# Fitting a minibinder to an ArnR1-like winged helix domain

A protein surface that mixes oily side chains with charged ones poses a chemical problem. Covering the oily parts releases water, but covering a charge costs energy unless the binder supplies a partner for it. Here a 94-residue helical minibinder meets such a surface on an ArnR1-like winged helix-turn-helix domain-containing protein from a Candidatus Bathyarchaeota archaeon.

Target: MVLRKPAAYRSKIKIYVDMLEVIRREGGEAKPTKILYGANLSYDRFQKYISQLKEKEFIVEVKKNDGKILSYKLTDKAYNFLEEFKKVKRFIDAFGLTF

Starting binder: SSSSSSSFEDMVLSLLRELESFERVVSEVLEDSSSSSSDSERNRRRRVRRFRSQKRALKNVAKNGDPDAIELFLEFLKEQVAELRARANSSSSS

Here is the predicted structure of the unmutated complex.
Amino acid sequence: MVLRKPAAYRSKIKIYVDMLEVIRREGGEAKPTKILYGANLSYDRFQKYISQLKEKEFIVEVKKNDGKILSYKLTDKAYNFLEEFKKVKRFIDAFGLTF
Amino acid sequence: SSSSSSSFEDMVLSLLRELESFERVVSEVLEDSSSSSSDSERNRRRRVRRFRSQKRALKNVAKNGDPDAIELFLEFLKEQVAELRARANSSSSS
Repeated sequence: MVLRKPAAYRSKIKIYVDMLEVIRREGGEAKPTKILYGANLSYDRFQKYISQLKEKEFIVEVKKNDGKILSYKLTDKAYNFLEEFKKVKRFIDAFGLTF
Repeated sequence: SSSSSSSFEDMVLSLLRELESFERVVSEVLEDSSSSSSDSERNRRRRVRRFRSQKRALKNVAKNGDPDAIELFLEFLKEQVAELRARANSSSSS
């Protein structure tokens, strides 16, 4: 059976980029719900990927006095990652021809 | 002269060579299909020029890039190469 690519399929790096780009568009800091909806993620998937981005130091948590997360903020590392990804993406786009 | 920096750059250059070799295979398949028309030749030259320009940009990413970012980029490039191979196999499976 030949597998067909689902219409909603996204690789891990695409999901990272979508989440980080939502934060960038919001001026470098965004609320959790804005990222969740903007990157088209379920709550469980959002929690998984936001934790991974935090672990890689692409984002930092901004917390309120009660300890609840107010927002997530891009690090310089994340800004550099997004700029470098554009260069990688342009390389891949050169192979966008059909057979 | 840090060996880890040199080793990291060598790994990216190796991956770029693999992608360049694969691009040549794809171009040869397209030429066989097109039978060496002038539009096909112009498209091949355009792809080669674009490839060389983007190769230089990727070498700069590898030289200056964060290790976490480079690992993600290599994983992404491998996925894209695998997808291209699958598409080529699908079109030749009759």

Every structure and binding verdict here comes from computation, not experiment. All mutations are in the binder, and each variant is built on and compared with the best design so far.

## G65E, F73L and E83D

G65 grazes target E84, F73 nestles among target I13, F81, E84, F85 and V88, and E83 pairs with target K5. What happens when all three change?

Result: The variant is predicted to bind worse, and its placement is uncertain. Leucine may underfill the space around F73, though the other mutations could contribute.

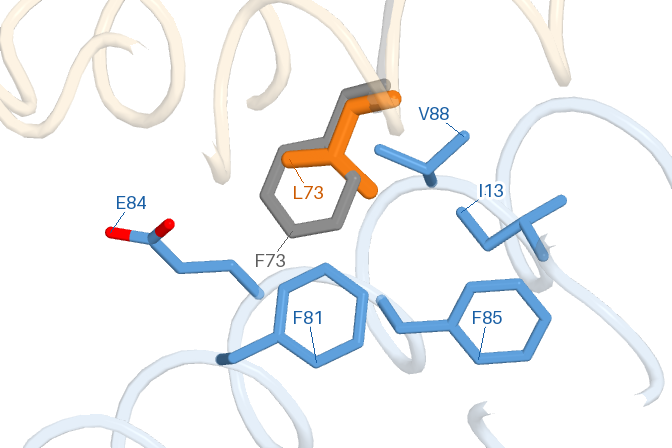
F73L beside target I13, F81, E84, F85 and V88, with the old side chain gray, the new one orange and the target blue. Each close-up shows one of several predicted models, with close polar atoms joined by dashes; the text goes by what most predictions agree on, which may be fewer bonds.

## L72E and S91F

L72 rests against target Y16, F58 and F81, while S91 has no lasting contact. How do an acid and an aromatic ring fare here?

Result: The modelled interface deteriorates, with no reliable arrangement emerging. A charge among aromatic rings is the likelier culprit.

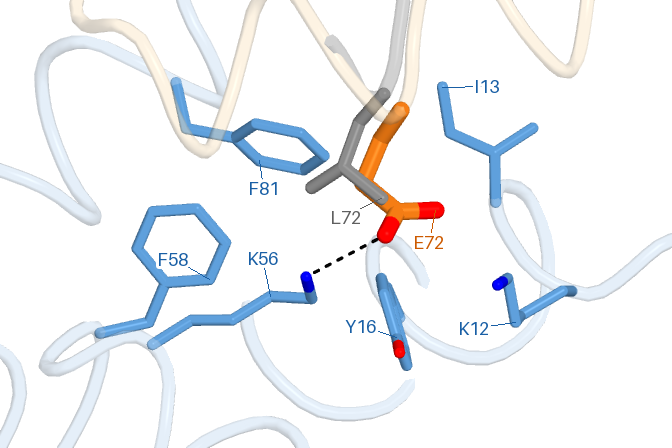
L72E with target Y16, F58 and F81.

## L72Q and F76Y

L72 faces those same rings, and F76 touches target I13, F85 and V88. Does the site accept uncharged polar groups?

Result: By the model, this variant is far less likely to bind, and it has no dependable pose. Glutamine's amide may lack partners among the rings, but the mutations are not separated.

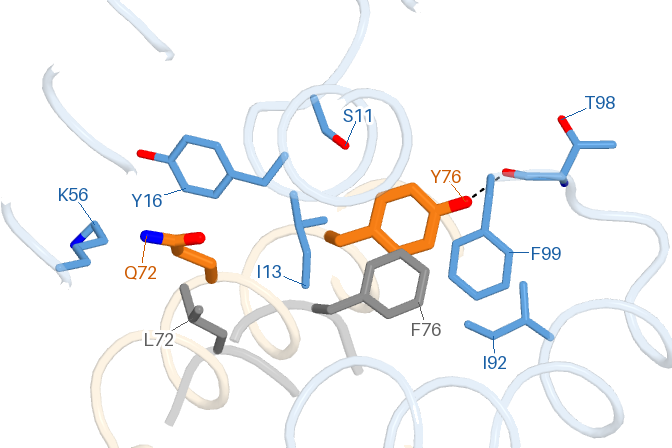
L72Q and F76Y near target I13, Y16 and I92.

## F76Y and A88L

F76 lies on target I13, F85 and V88, while A88 has no regular partner. What does this pairing do?

Result: Predicted binding is about the same. Y76 keeps the old contacts, L88 reaches target F99, and binder F22 meets target F95 and F99. Tyrosine seems tolerated, casting suspicion on L72Q in the previous variant. Neither mutation is kept.

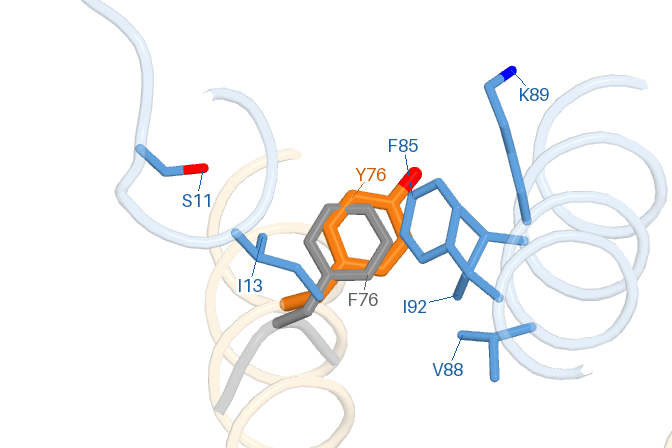
F76Y beside target I13, F85 and V88.

## Q54E, L58V and F73Y

Q54 touches target R90 and F91, L58 covers target V88 and F91, and F73 sits in its largely oily pocket. How does this trio fare?

Result: The variant is predicted to bind worse. The old contacts persist, E54 forms a salt bridge with target R90, and Y73 hydrogen-bonds to the backbone of target F81. These bonds may not repay the cost of removing water from polar groups.

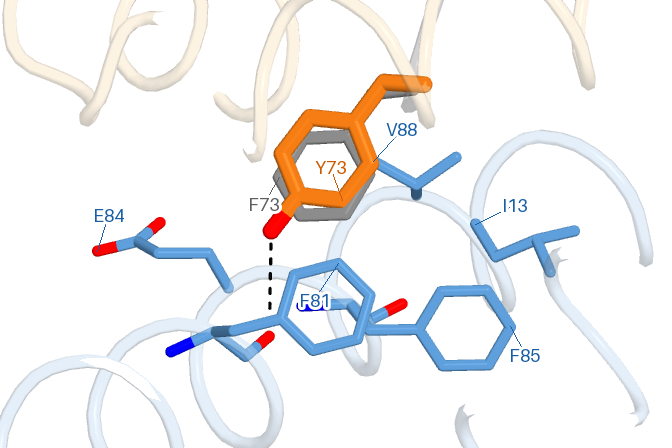
F73Y among target I13, F81, E84, F85 and V88.

## G65A, F76Y and L84K

G65 brushes target E84, F76 contacts target I13, F85 and V88, and L84 skims target F99. What follows from changing them together?

Result: The modelled interface improves, and all three mutations carry forward. Y76 adds target K14, while A65 and K84 make only light contact. Elsewhere, binder D68 gains a salt bridge to target K56, and binder E79 a hydrogen bond to target S11. These may help, but no single mutation can take the credit.

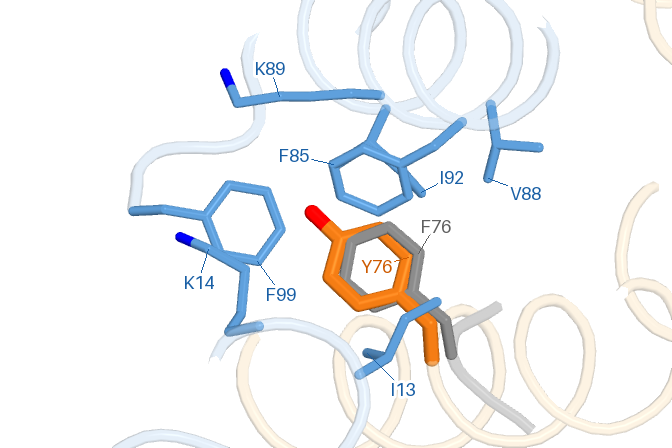
F76Y near target I13, K14, F85 and V88.

## F51L and A65L

F51 lies against target F91 and F95, and A65 just reaches target E84. Can leucine serve at both?

Result: Predicted binding is much worse. L51 keeps both partners and L65 presses on target E84, but binder Y76 loses target K14 and binder L77 loses target V88. A lost ring or a crowded loop may shift the fit.

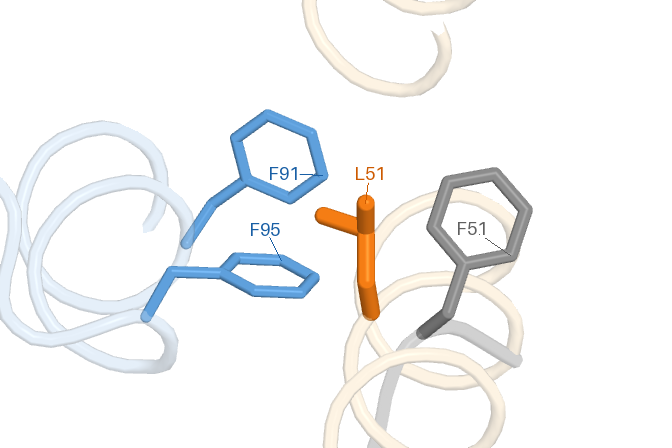
F51L facing target F91 and F95.

## L58D and K84R

L58 covers target V88 and F91, while K84 grazes target I92 and F99. What do aspartate and arginine do?

Result: The model finds binding far less likely and cannot place the binder reliably. K84R preserves its charge, so an acid against oily side chains is the more plausible cause.

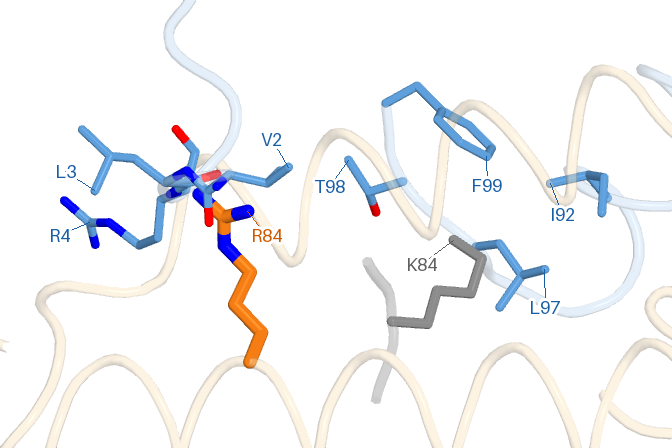
K84R overlaid on the earlier design's pose, near target I92, L97 and F99.

## R50Q and L72P

R50 now only brushes target A94, and L72 contacts target I13, Y16, F58 and F81. How are glutamine and proline received?

Result: The modelled interface deteriorates sharply, leaving the pose uncertain. Proline lacks a backbone NH, so it may distort the third helix as well as removing leucine's packing.

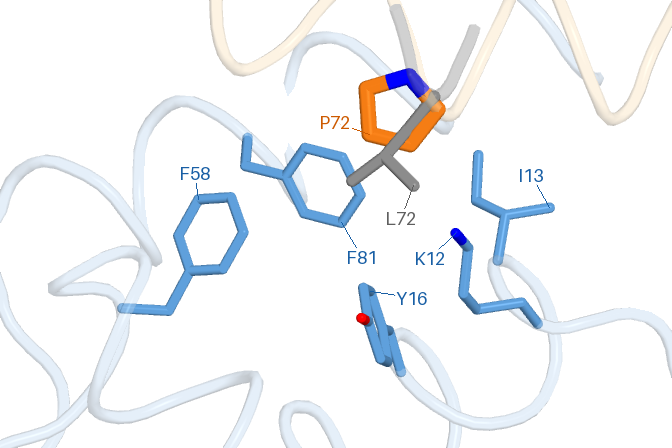
L72P overlaid on the earlier design's pose, by target I13, Y16, F58 and F81.

## Q54L and L77K

Q54 meets target R90, F91 and A94, and L77 meets target V88, F91 and I92. Can polar and oily character trade places?

Result: This variant is predicted to bind far worse, with no trustworthy pose. Lysine probably buries an unpaired charge, although Q54L may also matter.

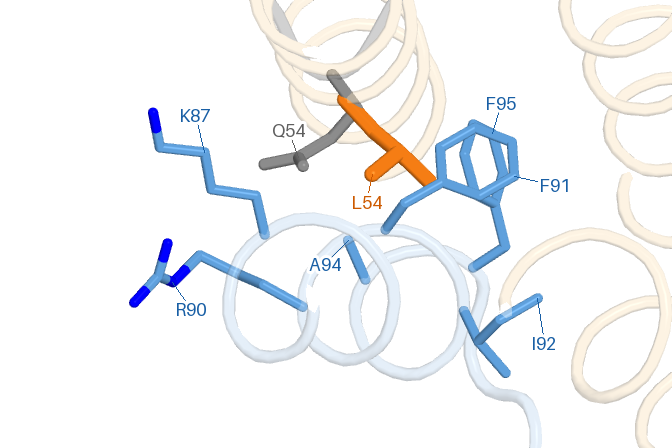
Q54L overlaid on the earlier design's pose, near target R90, F91 and A94.

## E23L and A65V

E23 leans on target F95, and A65 skims target E84. What does extra hydrophobic bulk do?

Result: Binding becomes far less likely by the model, and no clear pose emerges. The old contacts offer little explanation, though branched valine might strain the loop.

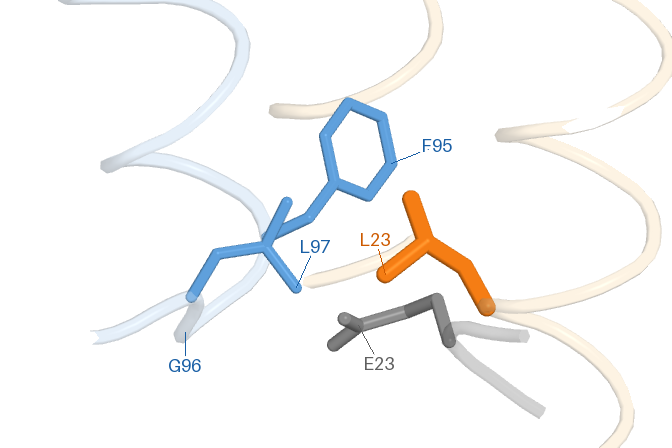
E23L overlaid on the earlier design's pose, near target F95, G96 and L97.

## R50V, F73R and Y76F

R50 grazes target A94, while F73 and Y76 share target I13, F85 and V88. How does the site respond?

Result: The modelled interface deteriorates greatly, and the binder's position is in doubt. Phenylalanine at 76 packed well enough in the starting design, so arginine in the oily pocket at 73 is the leading suspect.

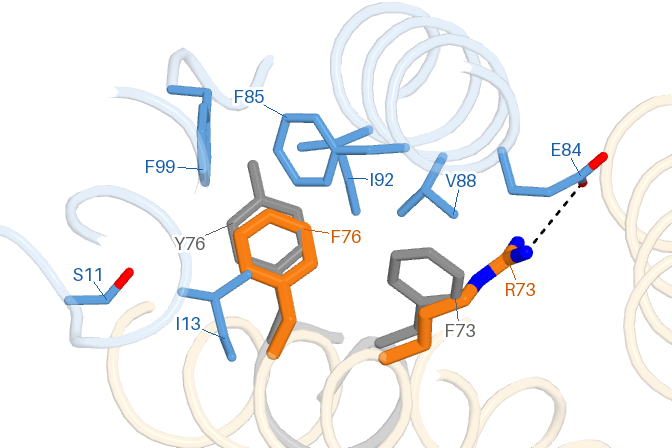
F73R and Y76F with target I13, E84, F85 and V88.

## K84N and R87Q

K84 lightly touches target I92 and F99, and R87 has no stable partner. What if both become neutral amides?

Result: Predicted binding is essentially unchanged, so neither is kept. N84 touches target L97 and hydrogen-bonds to its backbone, while Q87 brushes target F99. This edge appears tolerant.

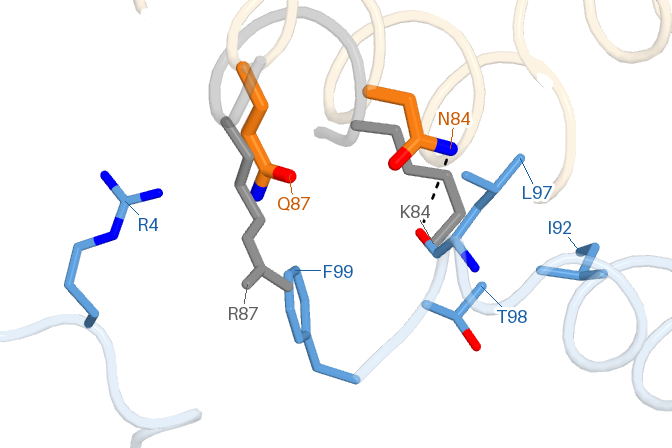
K84N and R87Q near target I92, L97 and F99.

## L19E, V61I and L72K

L19 touches target F91, V61 meets target E84 and K87, and L72 occupies its aromatic cradle. What comes of adding charges and a methyl group?

Result: The variant is predicted to bind much worse, without a credible pose. Either charge could disrupt hydrophobic packing, and every variant replacing L72 has fared poorly.

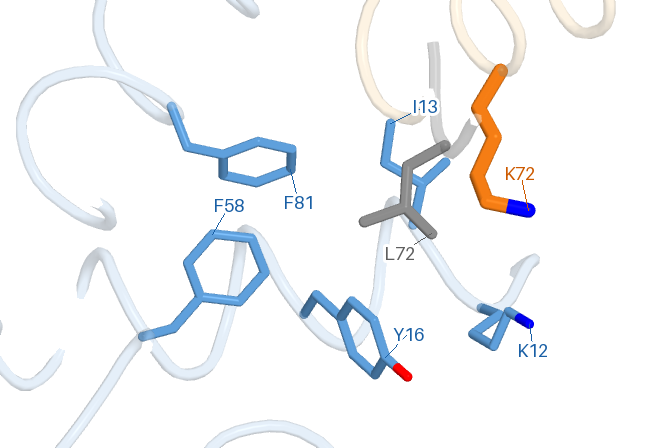
L72K overlaid on the earlier design's pose, by target I13, Y16, F58 and F81.

## S5R and E41R

Neither S5 nor E41 consistently touches the target. Does arginine at these positions make a difference?

Result: The variant is more likely to bind, by the model, and both mutations carry forward. Neither arginine makes steady contact, but binder L15 gains target F91 and F95, and binder E18 gains target F95. Binder Y76 loses target K14. The first helix may settle differently, but the contacts do not reveal why.

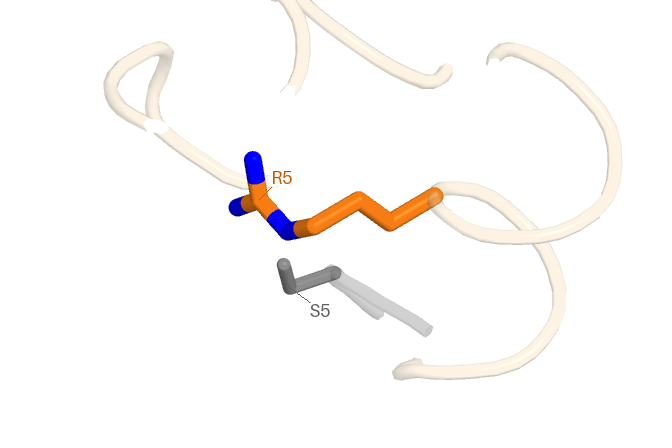
S5R, with no target residue close enough to draw.

## L19F and L58V

L19 now rests on target F95 and T98, and L58 on target V88 and F91. What happens when one grows and the other shrinks?

Result: The modelled interface improves, and both mutations are kept. Each retains its partners, and binder F51 picks up contact with target F91. The new ring may suit target F95 while valine leaves room nearby. L58V also appeared in a variant that fared worse, so its own contribution is unclear.

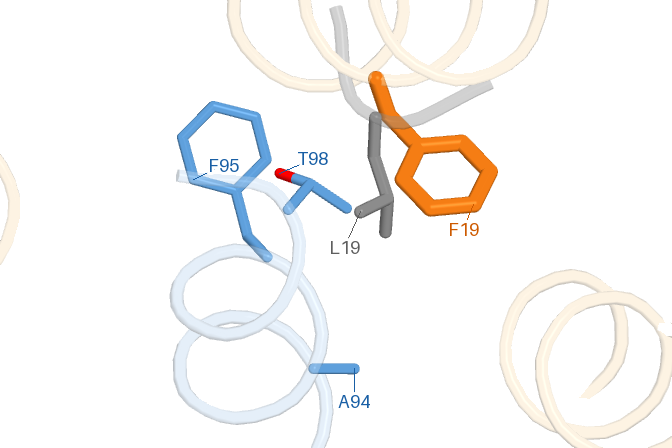
L19F beside target A94, F95 and T98.

## V29T and A69S

V29 has no persistent contact, and A69 sits against target F81. What do added hydroxyl groups change?

Result: Predicted binding stays about level, and neither mutation is adopted. T29 still has no steady partner, S69 only grazes target F58, F81 and E84, and binder D66 nears the like-charged target E84. Any gains and costs seem small or offsetting.

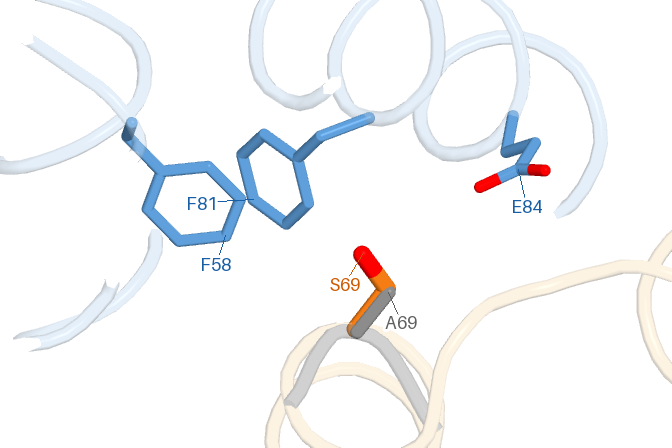
A69S near target F58, F81 and E84.

## The final design

The best design overall carries S5R, L19F, E41R, L58V, G65A, F76Y and L84K. It is predicted to bind far better than the start, with a confidently modelled interface.

Final binder: SSSSRSSFEDMVLSLLREFESFERVVSEVLEDSSSSSSDSRRNRRRRVRRFRSQKRAVKNVAKNADPDAIELFLEYLKEQVAEKRARANSSSSS

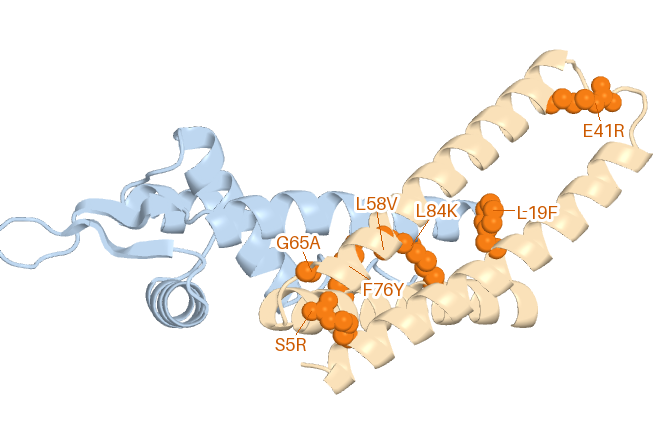
The final complex, with the target pale blue, the binder pale orange and side chains that differ from the start as orange spheres.

## What this target wants

The predictions favor a continuous hydrophobic face. On the binder, that means leucine at 72 against target Y16, F58 and F81, phenylalanine at 73 and an aromatic ring at 76 over target I13, F85 and V88, and oily residues at 58 and 77 beside target V88. Binder L15, L16, F19 and F51 extend the face across target F91 and F95.

Polar partners suit the rim, where binder D66 and D68 pair with target K77, D68 also meets target K56, and E79 hydrogen-bonds to target S11. Binder position 84 tolerates lysine or asparagine, while the loop at 65 seems to prefer a small residue.

The predictions argue against charges at binder positions 19, 58, 72, 73 and 77, against glutamine or proline at 72, and against assuming that an extra polar bond always helps. Because every variant combines mutations, these preferences remain inferences.